# Reviewing a minibinder for a Spirosoma DNA polymerase beta domain protein

A helical phenylalanine, flanked by leucine and alanines, marks this site on the DNA polymerase beta domain protein region from Spirosoma. All structures and binding effects here are computed, not measured, and may be mistaken.

Target sequence: MTDEQFLQAVKRQVCELDPQAEVWLFGSRARGDARDDSDWDFFVLTDKPVNWTYKRQLRDHLYDVGFNTNHIISTIIQSTKDVPFLAATDLYQNVMDEGKRL

Starting binder, 73 residues: MNRNLTLYQVERIKDLLFEAMGAEDSDELREGLEELVEDYKNGDMDAIEEYKSDFSDEDYDLFIIYLALLAEQ

Predicted complex (target, then binder):
Amino acid sequence: MTDEQFLQAVKRQVCELDPQAEVWLFGSRARGDARDDSDWDFFVLTDKPVNWTYKRQLRDHLYDVGFNTNHIISTIIQSTKDVPFLAATDLYQNVMDEGKRL
Amino acid sequence: MNRNLTLYQVERIKDLLFEAMGAEDSDELREGLEELVEDYKNGDMDAIEEYKSDFSDEDYDLFIIYLALLAEQ
């Protein structure tokens, strides 16, 4: 599975749970300075309220993709309504500047 | 004080607040967090310091950094 096929599989699984969710690749894989053992960092924005059930379901949807590719998937899951609380720390802007929307 | 947090540290602090507040979802967490930020801006540390028993010392320090950053926006 190529990196592009992997990214599309991740997006497909997130969208199966939540068709309106935005999925961004960020971190070293998006910057191009990753090591072979670096995590694949994904930032997920949803217009649904986020709770423990939503986070668990989303991470369960990604489990097989990570296992079958031997990739370590890490997720940050936030409501779109919480973006101002990320923007105050410049963290959101860093994802938008260096990240890849899938 | 310029302290940087990572996205993972912010998510960790929000998860801890989620549990400690007994929030049902991110909407309730956001409302509780807005109240704590307002308390911080006013120098009212009473409710904020009650979280010391729910957090490790390291997590509480990150929580205070997060409130300070939010208060400055």

That phenylalanine, target F85, meets the binder's second and fourth helices. The binder's first helix crosses the target's strands near I76 and reaches its K55 and R59. Each design is made from, and compared with, the best so far, called the incumbent. Mutations are always in the binder.

## 1. V10->I + F18->M

V10->I + F18->M, both in helix 1, is predicted to bind better and becomes the incumbent. V10 rests against target L91, whereas I10 only grazes L86, T89 and L91. F18 lies on target N51 and W52, while M18 just brushes V50 and N51. These lighter contacts do not explain the gain, and neither mutation can take sole credit.

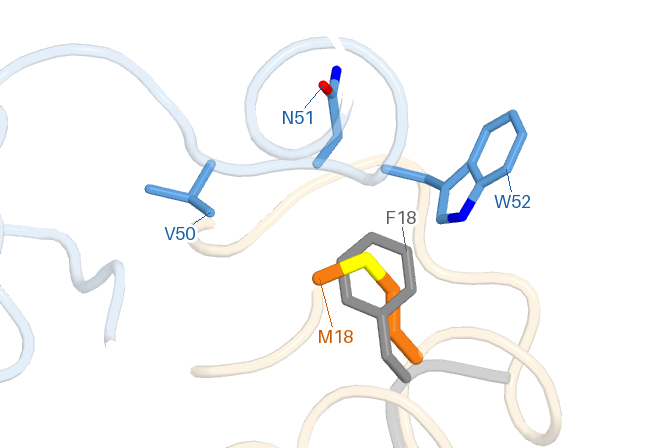
F18->M near target V50, N51 and W52, with the old side chain gray, the new one orange and target residues blue. Only one of the repeated predictions is pictured each time, with dashes for its possible hydrogen bonds; some don't hold up in repeat predictions, and the text doesn't count them.

## 2. Y8->R

With Y8->R in helix 1, the modelled interaction gets weaker. The tyrosine sits against target F26, S74 and I76 and hydrogen-bonds to D41. Arginine forms a salt bridge with D41 and a hydrogen bond to S74, but both it and binder L7 lose F26. The aromatic packing seems worth more than the added charge pair.

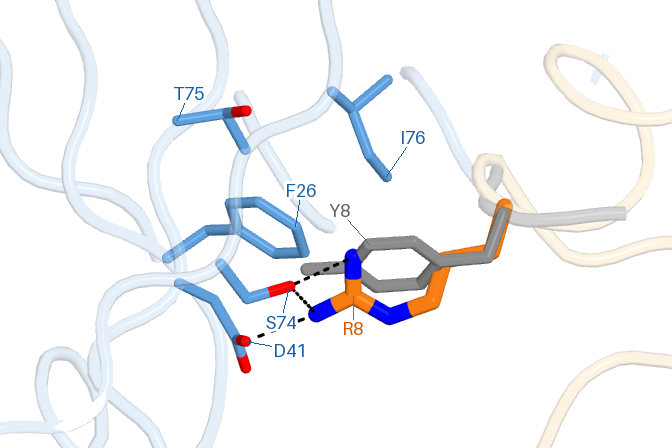
Y8->R beside target F26, D41, S74 and I76.

## 3. L7->N + Q73->L

L7->N + Q73->L brings a large predicted loss. In the incumbent, L7 of helix 1 nestles among target F26, I76 and L91, and the terminal Q73 touches target A88. The mutant cannot be placed reliably. A polar amide in that greasy patch is a plausible cause, though Q73->L may contribute.

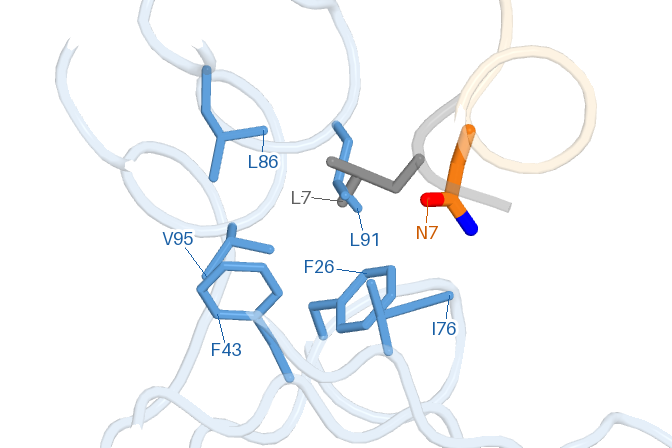
L7->N among target F26, F43, I76 and L91.

## 4. L5->I + Y66->W

The calculation favors L5->I + Y66->W, and both mutations are carried forward. Loop position 5 stays at the fringe, near target L91. In helix 4, Y66 only skims target F85, whereas W66 hydrogen-bonds to its backbone. Binder Q73 also gains a bond to the target's P84 backbone. The indole NH may help anchor this edge, but its effect is not isolated.

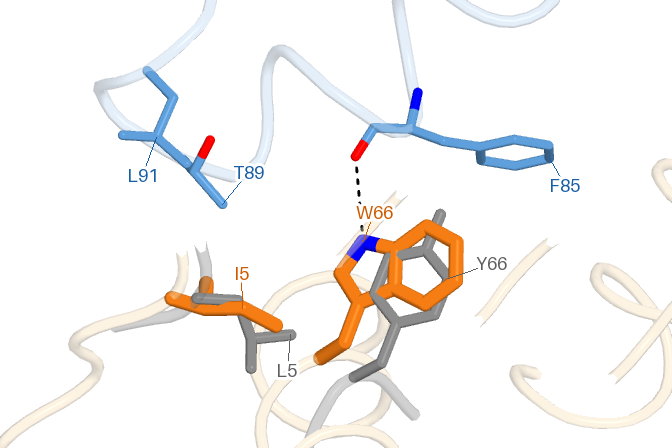
L5->I + Y66->W with target F85, T89 and L91.

## 5. Y8->R + E34->I

Y8->R + E34->I is predicted to diminish binding. R8 hydrogen-bonds to target S74 and the T75 backbone, but gives up F26 and D41 and approaches the like-charged R59. Position 34, in helix 2, leans on target F85 either way, so suspicion falls on the arginine.

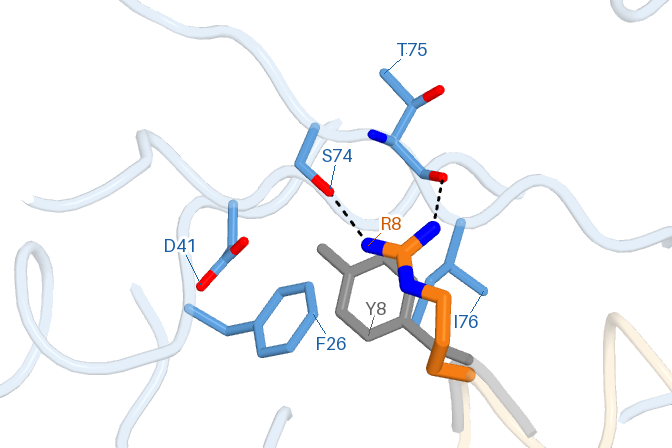
Y8->R with target F26, D41, S74 and T75.

## 6. Y8->F + E11->D

Y8->F + E11->D is predicted to bind worse. F8 keeps a ring against target F26 and I76 but lacks the hydroxyl that bonds to D41. E11, in helix 1, pairs with target K55 and R59 and bonds to the I77 backbone. The shorter D11 keeps K55 and picks up Q78, yet loses R59 and I77. Either mutation could be responsible.

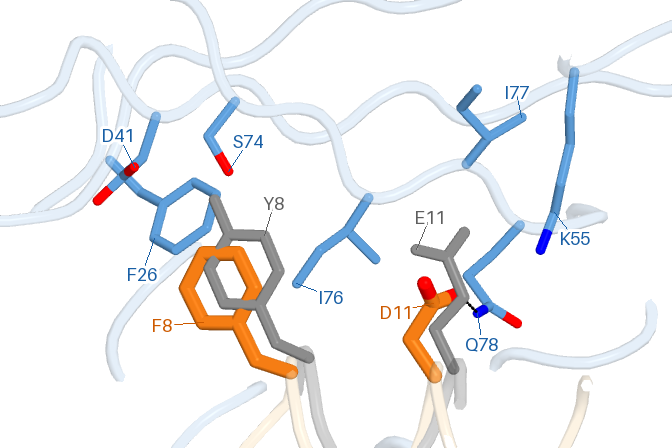
Y8->F + E11->D near target F26, D41, K55, I77 and Q78.

## 7. R30->H + Q73->E

R30->H + Q73->E is strongly disfavored by the calculation. In helix 2, histidine still lies against target K81 and F85, but a hydrogen bond replaces arginine's salt bridge to D82. E73 touches target A88 instead of bonding to the P84 backbone. Binder S26 also loses its backbone-to-backbone bond with target V50, suggesting that the start of helix 2 shifts.

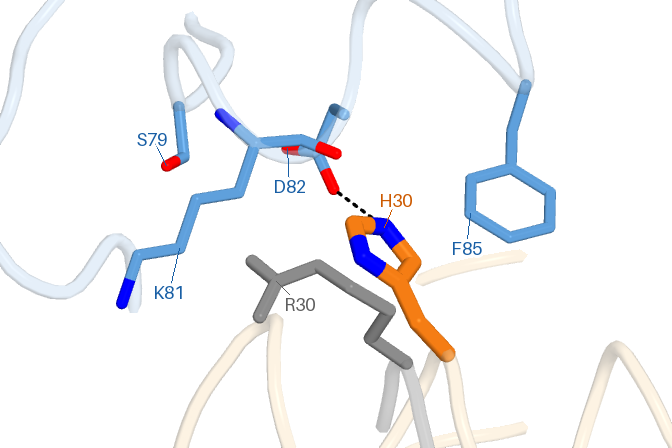
R30->H beside target K81, D82 and F85.

## 8. R3->K + Y8->R

R3->K + Y8->R gives a predicted loss. Loop position 3 makes no lasting target contact with either side chain. R8 pairs with target D41 but leaves F26, as in design 2, which again points to the missing ring.

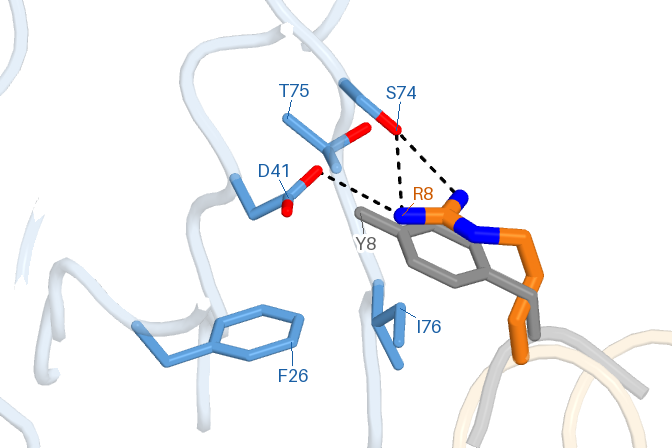
Y8->R among target F26, D41, S74 and I76.

## 9. Y8->R

Y8->R alone, now on the incumbent carrying W66, is predicted to bind worse. Arginine bonds to target S74 and the T75 backbone, close to the positive R59. Since it also fares worse when paired with D41, lost packing against F26 is a more consistent explanation than repulsion.

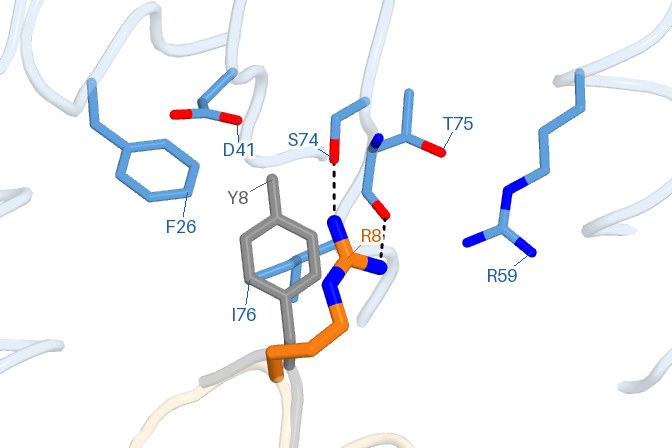
Y8->R with target F26, R59, S74 and T75.

## 10. K14->G + D15->Y

The modelled interaction gets much weaker with K14->G + D15->Y. In the incumbent, K14 engages target Q78 and D82, and D15 forms a salt bridge with target K55. No dependable arrangement emerges for the mutant. Both charges are gone, and glycine may also loosen helix 1.

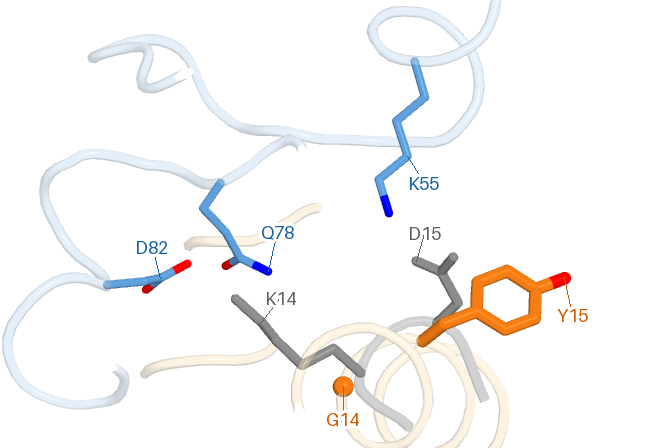
K14->G + D15->Y near target K55, Q78 and D82.

## 11. E24->D + L70->G

E24->D + L70->G is predicted to diminish binding sharply. Loop residue E24 hardly reaches target N51, while L70 in helix 4 presses against target F85. The mutant's placement is uncertain, but stripping away a hydrophobic side chain seems likelier to matter than shortening a peripheral acid.

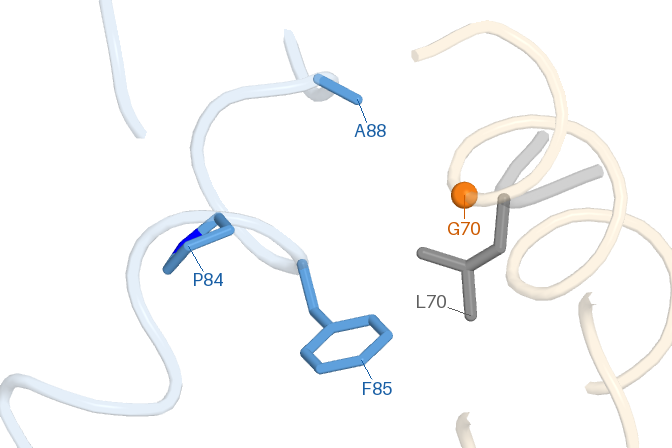
L70->G beside target P84, F85 and A88.

## 12. R30->Y + L70->V

A large predicted loss follows R30->Y + L70->V. Both original residues contact target F85, and R30 also pairs with target D82. The new complex is too uncertain to read. Tyrosine cannot supply that charge and valine has less reach than leucine, so either may be at fault.

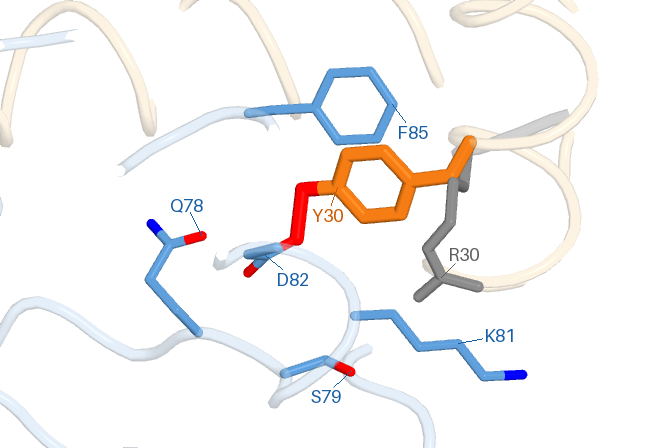
R30->Y with target K81, D82 and F85.

## 13. K14->Q

K14->Q is predicted to boost binding and joins the incumbent. Glutamine keeps the hydrogen bond to target Q78 while giving up lysine's packing there and its salt bridge to D82. The contacts do not account for the gain, although the charge may be dispensable because binder R30 already pairs with D82.

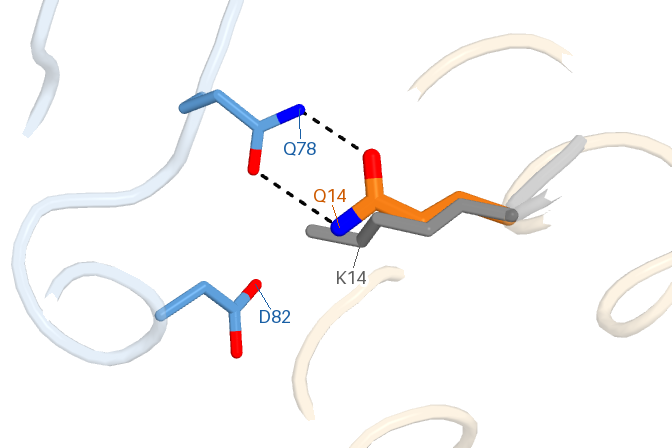
K14->Q beside target Q78 and D82.

## 14. Y8->R + L69->H

The calculation disfavors Y8->R + L69->H. R8 bonds to target S74 and the T75 backbone in place of D41, and both it and binder L7 lose F26. Position 69 in helix 4 only brushes target A88 before and after, leaving the arginine as the likelier cause.

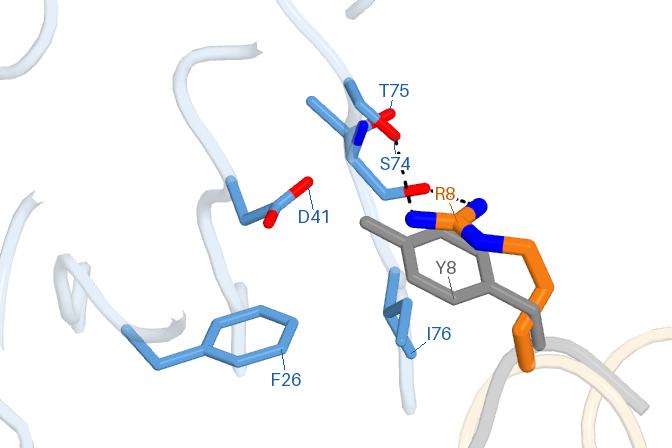
Y8->R near target F26, S74, T75 and I76.

## 15. L7->E + E24->Y

L7->E + E24->Y is predicted to bind far worse. E7 still meets target I76 and L91 but loses F26, and binder E11 slips off I76. Position 24 remains marginal, near target N51. Putting a carboxylate among nonpolar side chains probably carries a heavy desolvation cost.

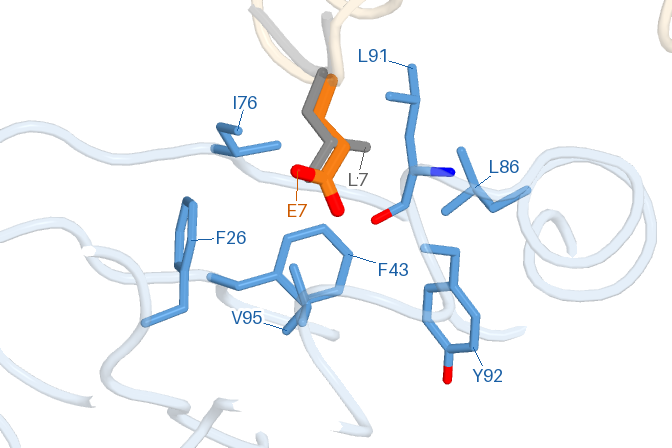
L7->E among target F26, I76, L86 and L91.

## 16. I10->L + D15->E

I10->L + D15->E leaves predicted binding essentially unchanged, so the incumbent stays. Leucine rests on target L86 as isoleucine does, and glutamate preserves the salt bridge to target K55. Both positions appear to tolerate a close chemical relative.

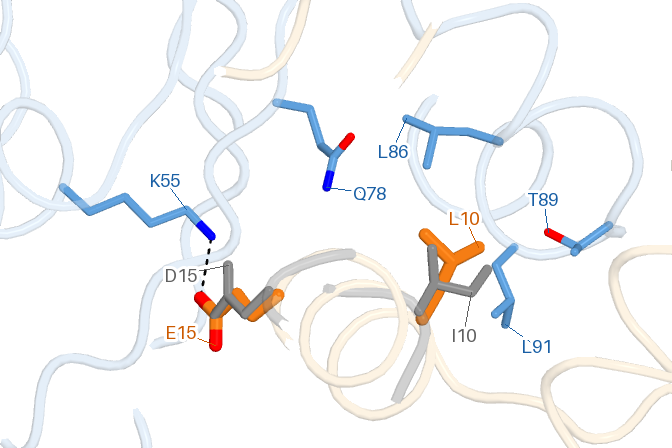
I10->L + D15->E with target K55, L86 and L91.

## 17. L7->Q + E11->S

With L7->Q + E11->S, the modelled interaction gets far weaker. Q7 bonds to the backbone of target L91 but loses F26. S11 scarcely reaches the target, forfeiting the salt bridges to K55 and R59 and the bond to I77. Both losses plausibly contribute.

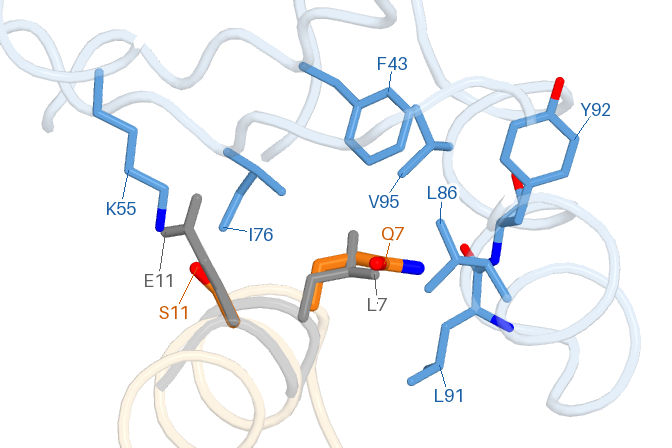
L7->Q + E11->S near target K55, I76 and L91.

## What this target wants

The best overall is design 13, carrying L5->I + V10->I + K14->Q + F18->M + Y66->W. It is predicted to bind far better than the starting binder, and its interface is modelled with confidence.

Final sequence: MNRNITLYQIERIQDLLMEAMGAEDSDELREGLEELVEDYKNGDMDAIEEYKSDFSDEDYDLFIIWLALLAEQ

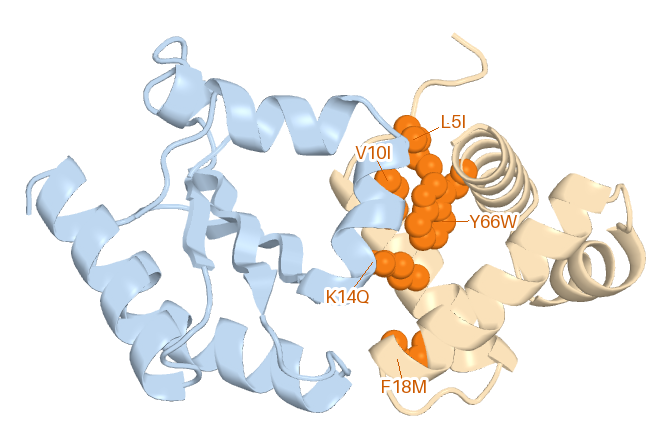
The final complex, with the target pale blue, the binder pale orange and side chains that differ from the start as orange spheres.

On helix 1, the predictions favor leucine at 7 against target F26, I76 and L91, and tyrosine at 8, with its ring on F26 and its hydroxyl on D41. They also favor glutamate at 11, long enough for target K55, R59 and the I77 backbone. An aliphatic residue suits position 10, neutral glutamine 14, and either acid 15.

Around target F85, the favored designs keep R30 paired with target D82, a full-length L70 for packing, and W66 as a donor to the target backbone.

The calculation argues most consistently against arginine at 8. It also disfavors designs with polar residues at 7, shorter ones at 11 or 70, glycine at 14 with tyrosine at 15, or a replacement for R30, although each of those warnings rests on paired mutations.